# Side-chain swaps in a nanobody designed against ribonuclease H

## The starting design

The starting design is a nanobody modelled against bacterial ribonuclease H, an enzyme that cleaves the RNA strand of RNA–DNA hybrids. All structures are computed, and the effect of each swap is inferred from the predicted interface rather than measured.

Target: MKHVVIHTDGACLGNPGPGGIGVVLAYGKHRRTLSESHPHTTNNRMELLAAIRGLELLKEPCSVELVTDSRYLANAINKGWLESWKRRNWKRPSSKGGIIKNQDLWKRLDALLRIHKVSFRWVEGHSGHRWNEECDRLATTAAEAAKNGAALDTL

Starting nanobody: QVQLQESGGGLVQAGGSLRLSCTASGRTFSLYTMGWFRQAPGKDREFVAAIDSDDGSTDNAGSVKGRFTISRDNAKNTVYLQMNSLKPEDTAVYYCAAFENINNLAEEDVVYWGQGTQVTVSS

The predicted pose of the binder on its target:
Amino acid sequence: MKHVVIHTDGACLGNPGPGGIGVVLAYGKHRRTLSESHPHTTNNRMELLAAIRGLELLKEPCSVELVTDSRYLANAINKGWLESWKRRNWKRPSSKGGIIKNQDLWKRLDALLRIHKVSFRWVEGHSGHRWNEECDRLATTAAEAAKNGAALDTL
Amino acid sequence: QVQLQESGGGLVQAGGSLRLSCTASGRTFSLYTMGWFRQAPGKDREFVAAIDSDDGSTDNAGSVKGRFTISRDNAKNTVYLQMNSLKPEDTAVYYCAAFENINNLAEEDVVYWGQGTQVTVSS
């Protein structure tokens, strides 16, 4: 099984607002990047989507270290929250009466976690990690591009 | 580290209103889902309401839905609980709480607690 390191970051200008994702995939000497713009989204959706899209770059089952600065994402896995939501059939406790927020993306992530052996590593944002900073730049640039596209539409 | 301080508790007549505030110090307030629990004498601490860090979406316990409104002001690092149509059964110590994810609002999911403020609703 190949071992791959995937760095991901999401960005959103306003929350909700224009957003983007950045992904850097590393395997040996090989590097691959991915960036996407999303015109109306949230920061947590972009963090989730960056992880999903990063894993979707893989062409076969891999052992993956997924590096993120999102506690929203990392703790959902590392504290067993995703598994708990699955056991509860994607419902919050009855006192809240609600559905799991961002369930569409969590289900997509879960499907990928069944294919790949993924470990999530949380890192502090802006900590000087080269690939995390590259992901932030990719995500921020994509978010700005989404914002500028919307502004041009109003001329 | 986040430190949470509640205010605005007190004595109020049934049918009345009260607004609780919780101010955060230290780390960035805007990263956290914020919420409130309450504990009546002799009862377990129970969830009241929460507001997401992301888009300001809210969740309310069924017992307070329609009567209590949670809001936040990120510029002041403050979360509010507006309590209307108060009933004697709302009498409790109210605790401010910080969470990492709006999907996990159990007591054990709280990462920072306030010290609590007493709300007493008289008949």
């Amino acid at each position: 099984m190949k071992h791959v390191v995937i760095h991901t970051d999401g960005a959103c200008l306003g929350n909700p607002g224009p957003g983007g994702i950045g992904v850097v995939l590393a395997y040996g000497k090989h590097r691959r990047t991915l960036s996407e713009s999303h015109p109306h989204t949230t920061n947590n959706r972009m963090e989730l989507l960056a992880a999903i899209r990063g894993l979707e770059l893989l062409k076969e089952p891999c052992s993956v270290e997924l590096v993120t600065d999102s506690r929203y994402l990392a703790n959902a896995i590392n504290k067993g929250w995703l598994e708990s939501w699955k056991r509860r059939n994607w419902k919050r406790p009855s006192s809240k009466g609600g559905i799991i927020k961002n369930q569409d993306l969590w289900k997509r992530l879960d499907a990928l976690l069944r294919i790949h052996k993924v470990s999530f590593r949380w890192v502090e944002g802006h900590s000087g990690h080269r690939w995390n900073e590259e992901c932030d730049r990719l995500a921020t640039t994509a978010a700005e591009a989404a914002k500028n596209g919307a502004a041009l539409d109003t001329l | 580290q986040v430190q949470l301080q509640e205010s605005g508790g007190g004595l109020v007549q049934a049918g009345g209103s009260l607004r609780l505030s919780c101010t955060a110090s230290g780390r960035t307030f805007s990263l956290y889902t914020m919420g409130w629990f309450r504990q009546a004498p002799g009862k377990d601490r129970e969830f009241v309401a929460a507001i997401d860090s992301d888009d300001g979406s809210t969740d309310n316990a069924g017992s307070v839905k329609g009567r209590f409104t949670i809001s936040r002001d990120n510029a002041k690092n403050t979360v509010y609980l507006q309590m209307n149509s108060l009933k004697p059964e709302d009498t409790a110590v109210y605790y401010c709480a910080a969470f990492e994810n709006i999907n996990n609002l159990a007591e054990e999911d709280v990462v920072y607690w306030g010290q609590g403020t007493q709300v007493t609703v008289s008949s």

Numbering is sequential along each chain and follows no antibody scheme.

The nanobody sits on its CDR2 and CDR3 loops. In CDR2, D52 and D55 form salt bridges with target K101, S57 hydrogen-bonds to the same lysine, and D59 pairs with target R92. Binder D54 hydrogen-bonds to target N15, T42 and the backbone of N44.

In CDR3, E100 meets target R71, N75 and K79. Binder N101, N103 and N104 lie against an aromatic patch formed by target Y72, W81 and W85, and binder I102 rests on target K101.

Each step swaps binder residues in the baseline, the best design so far.

## CDR2 and the CDR3 tip

Step 1 introduces D54T and N103Y, and predicted binding is greatly weakened. The model cannot place the variant reliably. Threonine shortens and neutralizes the side chain that bonded to target N15 and T42, while tyrosine adds a large ring where N103 lay against target W85, I100 and K101. Either could be responsible.

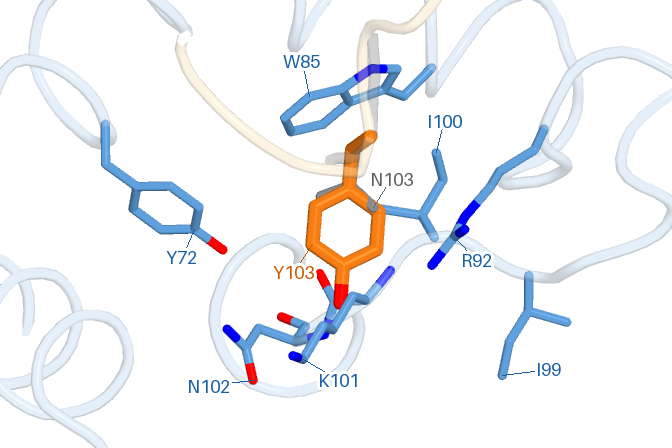
N103Y laid onto the earlier pose near target W85, I100 and K101, with the old side chain gray, the new one orange and target residues blue. These views use one predicted model apiece and draw its polar contacts as dashes; the discussion ignores those that don't recur across predictions.

Following N104R and L105S in step 2, the target is expected to be bound far worse than by the baseline. No dependable pose emerges. N104 lay on target W81 and W85 and hydrogen-bonded to the latter, a fit that a long, charged arginine may not reproduce. L105 had no stable target contact, though it could support the loop.

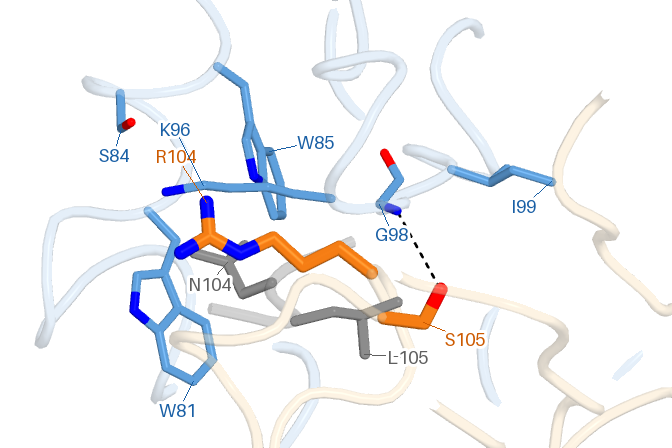
N104R and L105S with target W81, W85 and K96.

With D54H and S57N in step 3, modelled binding appears sharply diminished, and the docking becomes uncertain. Both positions supplied hydrogen bonds, D54 around target T42 and S57 to target K101. The replacements are polar but larger, so their bonding atoms may be out of position.

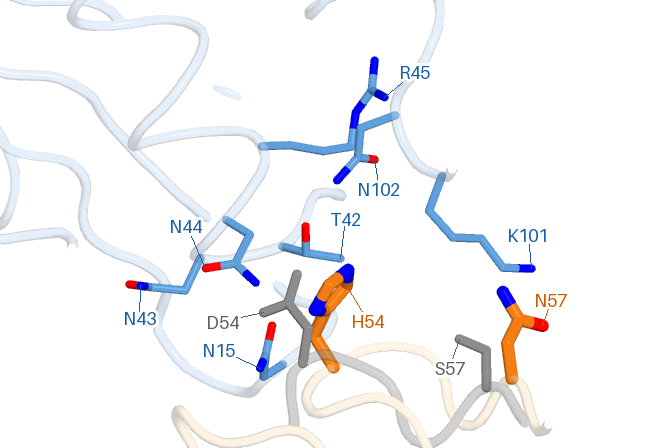
D54H and S57N with target N15, T42, N44 and K101.

When step 4 introduces D52F and D54Y, predicted binding falls steeply, leaving no trustworthy pose. Aromatic rings replace carboxylates at polar sites. Phenylalanine cannot keep the salt bridge to target K101, and tyrosine is probably too bulky beside target T42 and N44.

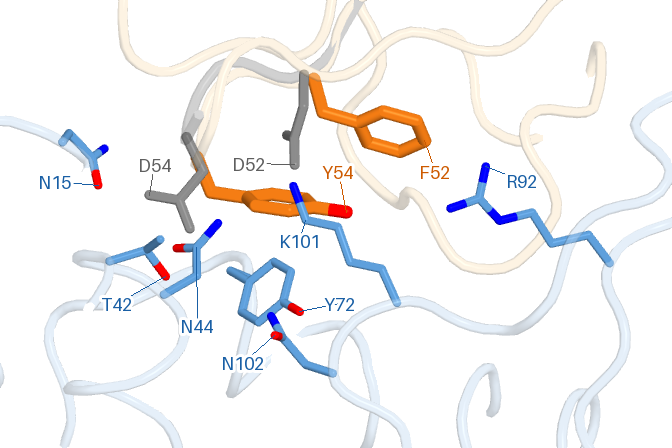
D52F and D54Y laid onto the earlier pose near target T42, N44 and K101.

Following D52I and N104R in step 5, the target is predicted to be bound worse than by the baseline. I52 only grazes target K101, without a salt bridge, and R104 keeps target W81 but loses W85. New packing appears elsewhere, including binder L31 on target N43, but apparently does not offset these losses and the weakened hydrogen bonding of binder D54 and E100.

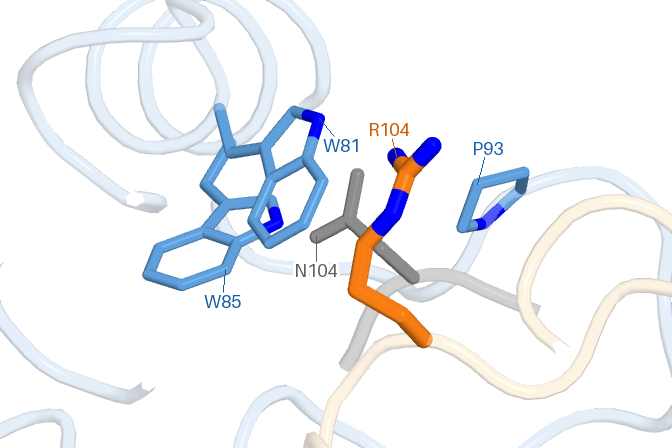
N104R with target W81, W85 and P93.

In the presence of N103G and N104P in step 6, computed binding appears much reduced, and the complex is poorly defined. Glycine removes the side chain lying on target W85 and I100, while proline constrains the backbone and cannot reproduce the asparagine's bond to W85. Together they may reshape the loop tip.

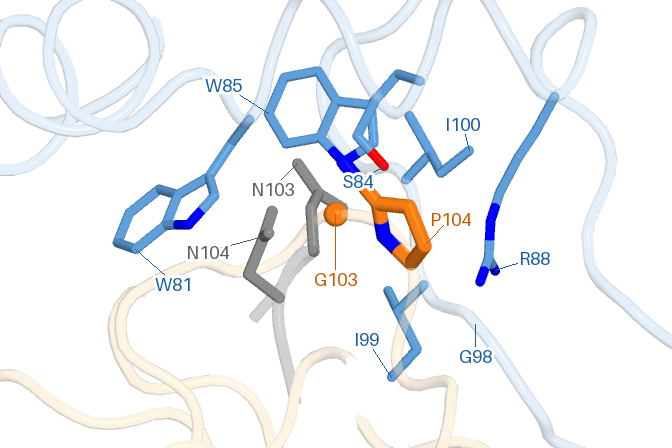
N103G and N104P with target W81, W85 and I100.

When D52M and N104T enter in step 7, predicted binding is heavily weakened. The nanobody finds no settled position. Methionine offers no charge to target K101, and the short, branched threonine may cover the target tryptophans poorly.

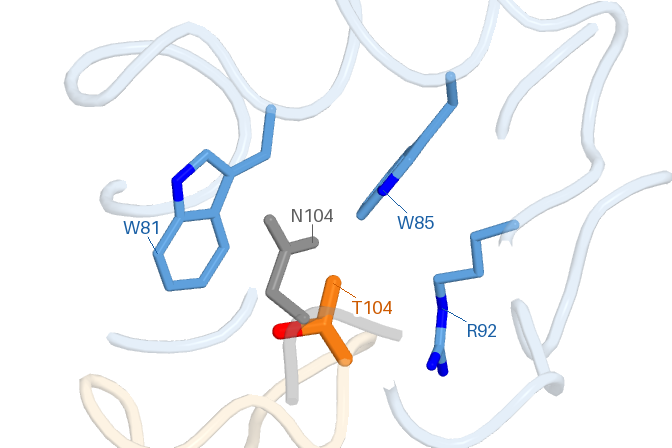
N104T with target W81, W85 and R92.

Following I102V and L105T in step 8, the target is expected to be bound much less well, again without a reliable pose. Valine trims just a methyl group from the side chain resting on target K101, and L105 had no lasting contact. The contacts do not explain so large a drop.

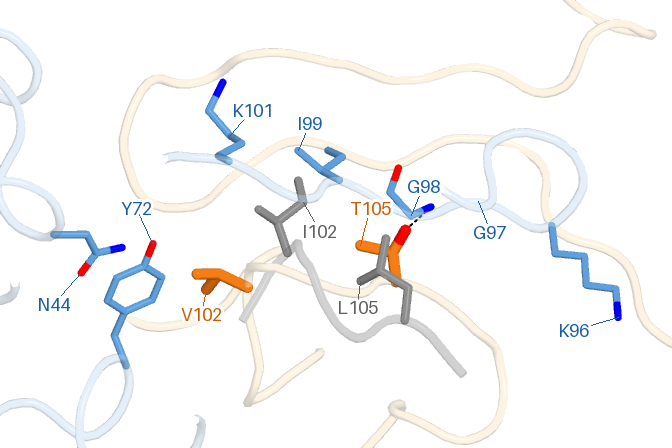
I102V and L105T with target Y72, I99 and K101.

## The contacts at target R92 and R71

With D59Q and N101S in step 9, modelled binding appears diminished. Neutral Q59 merely brushes target R92, where aspartate formed a salt bridge. The smaller S101 stays on target Y72 but no longer reaches W81 or W85. This step alone cannot separate the lost charge from the lost packing.

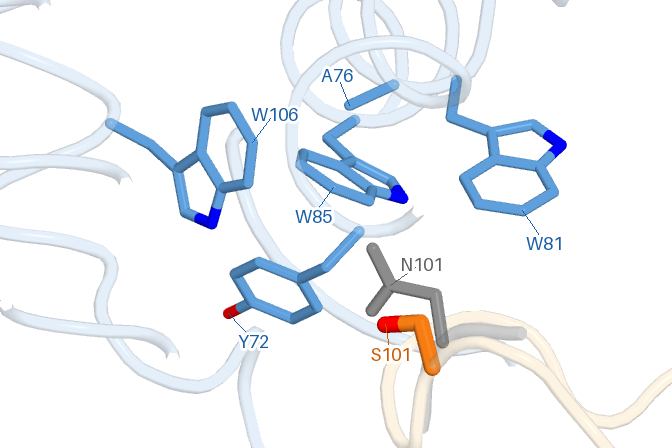
N101S with target Y72, W81 and W85.

When step 10 introduces S53L and E100Y, predicted binding improves, and the variant becomes the baseline. Binder Y100 still packs on target R71, giving up the glutamate's hydrogen bond to target N75 and salt bridge to K79. An aromatic ring can lie favorably against arginine, which may outweigh those bonds. L53 scarcely reaches target N15, but its share of the gain is not isolated.

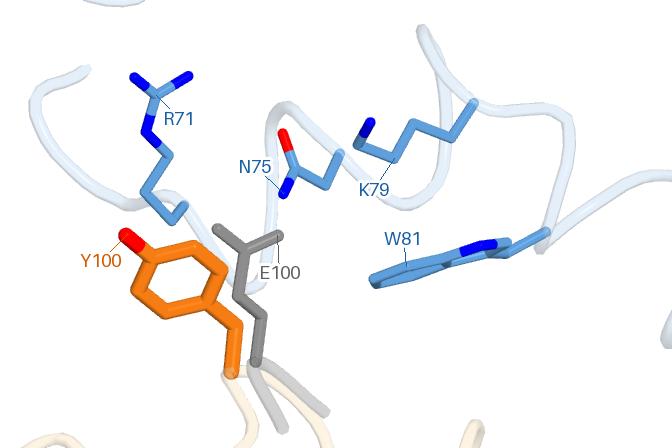
E100Y with target R71, N75 and K79.

## The aromatic patch and its surroundings

Following D54S and N104F in step 11, the target is predicted to be bound far worse than by the new baseline. The model gives no firm placement. Serine is probably too short to span the aspartate's bonds to target N15, T42 and the N43–N44 backbone. Phenylalanine might suit tryptophans chemically, but this pairing leaves its own effect unknown.

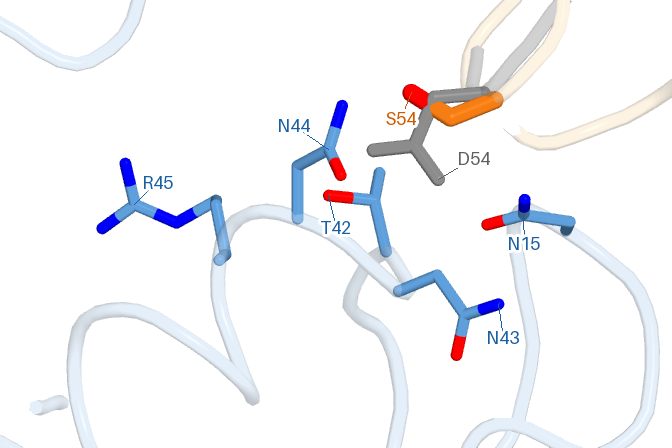
D54S with target N15, T42, N43 and N44.

In the presence of L31M and N104M in step 12, computed binding appears enhanced, and both swaps are carried forward. M104 gives up the hydrogen bond to target W85 but packs on W81, W85 and now P93. A flexible, nonpolar chain plausibly molds to these rings. Binder N103 also gains a hydrogen bond to target R92. M31 makes no consistent contact, which points toward M104 without proving it responsible.

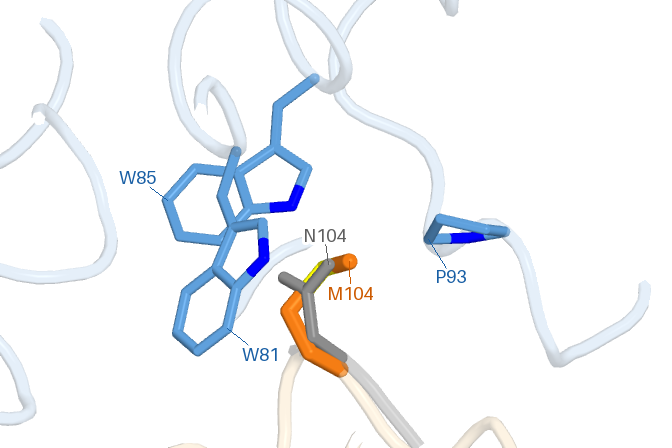
N104M with target W81, W85 and P93.

When N103D and M104D are introduced in step 13, predicted binding is severely weakened and the pose is unresolved. Adjacent carboxylates now occupy positions that faced the target tryptophans, a costly setting for charge. Aspartate also lacks the amide NH₂ of N103, a possible donor to the backbone of target K101.

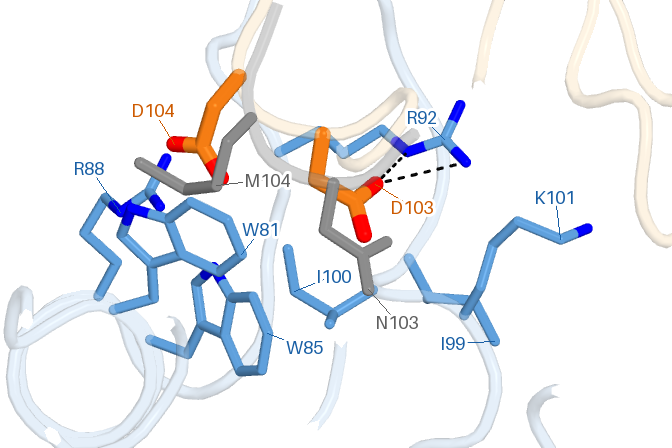
N103D and M104D with target W81, W85, R92 and K101.

Following Y100E and N103G in step 14, the target is expected to be bound far worse, with no convincing pose. The first swap takes the ring off target R71 and restores a glutamate that earlier designs tolerated. Suspicion therefore falls more on glycine, which strips the side chain from target W85, I100 and R92.

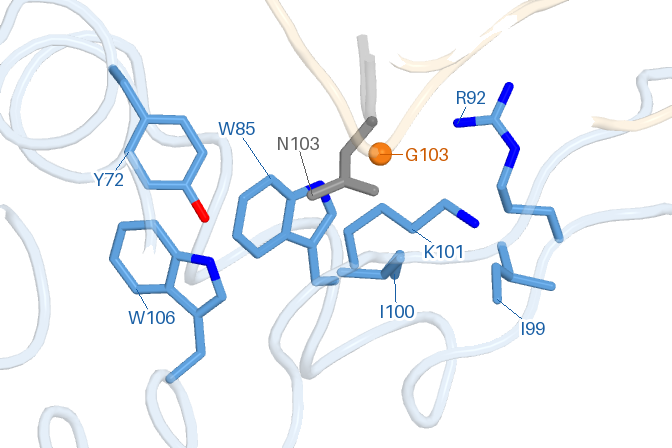
N103G with target W85, R92, I100 and K101.

With S57G and N103M in step 15, modelled binding appears greatly diminished, and the placement is again unreliable. Glycine removes the hydroxyl that bonded to target K101. Methionine could pack on target W85 but lacks the polar amide of N103, which bonded to the target around R92 and K101.

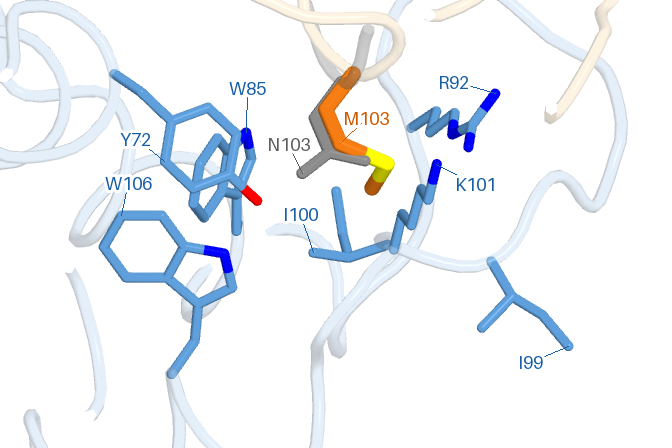
N103M laid onto the earlier pose near target W85, R92 and K101.

When step 16 introduces N101S and A106G, predicted binding improves, and the baseline takes both swaps. Binder S101 keeps target Y72 and releases W81, while position 106 stays clear of the target. The new contacts lie elsewhere: D54 packs on target N43, and both D54 and the M31 backbone gain hydrogen bonds to target N44. Smaller residues may let the nanobody seat more closely there. The result also suggests that D59Q drove the loss in step 9, although the backgrounds differ.

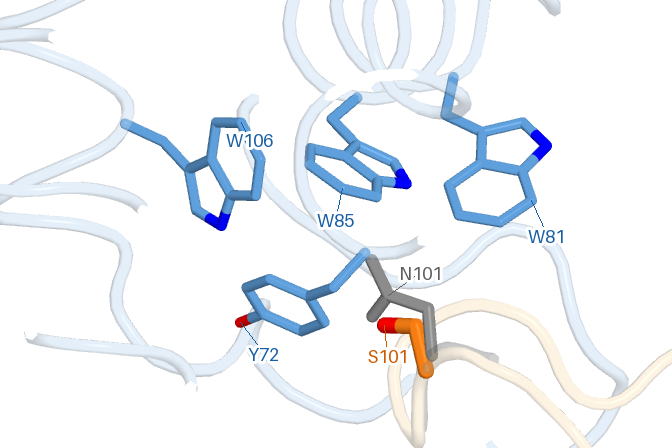
N101S with target Y72, W81 and W85.

## The acidic positions of CDR2

Following D54N and D59G in step 17, the target is predicted to be bound far worse than by the baseline. N54 keeps its bonds to target T42 and the N43–N44 backbone but loses those to the N43 and N44 side chains. G59 abandons the salt bridge to target R92. Binder I102 also stops packing on R92, and M104 leaves target P93. New contacts, such as binder F47 on target K96, evidently do not compensate.

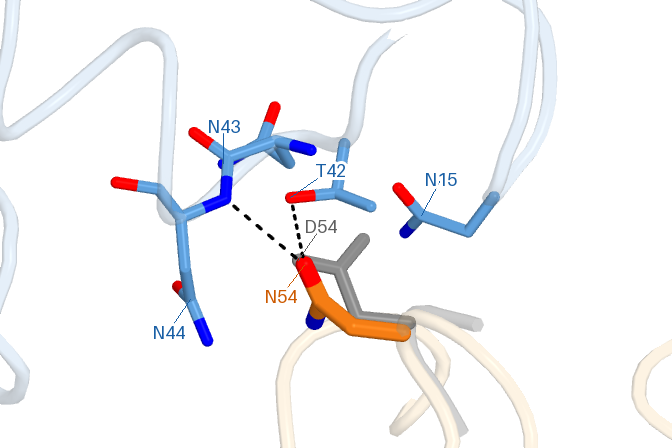
D54N with target N15, T42, N43 and N44.

## What the predictions favor

The best design is the step 16 variant, carrying L31M, S53L, E100Y, N101S, N104M and A106G. Its interface is modelled with confidence, and its predicted binding is far better than that of the start.

Final nanobody: QVQLQESGGGLVQAGGSLRLSCTASGRTFSMYTMGWFRQAPGKDREFVAAIDLDDGSTDNAGSVKGRFTISRDNAKNTVYLQMNSLKPEDTAVYYCAAFYSINMLGEEDVVYWGQGTQVTVSS

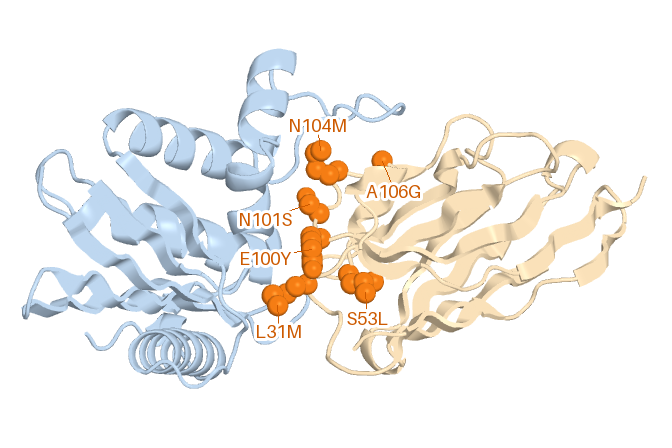
The final complex, with the target pale blue, the binder pale orange and side chains that differ from the start as orange spheres.

Because swaps came in pairs, preferences at single positions remain inferences. In CDR2, the predictions favor short polar and acidic side chains. Binder D52, D55 and S57 hold target K101, D59 pairs with target R92, and D54 bonds along target T42–N44. Every variant that replaced D52, D54, S57 or D59 fared worse.

In CDR3, they favor tyrosine at binder position 100 against target R71 and flexible, nonpolar methionine at 104 across target W81, W85 and P93. A small serine suffices at 101 beside target Y72. Isoleucine at 102 packs on target R92 and K101, and asparagine at 103 combines packing with hydrogen bonds in a way no tested replacement appears to match.

The predictions argue against neutralizing the CDR2 aspartates, crowding position 54 with rings, replacing N103, or setting charged side chains against the target's tryptophans.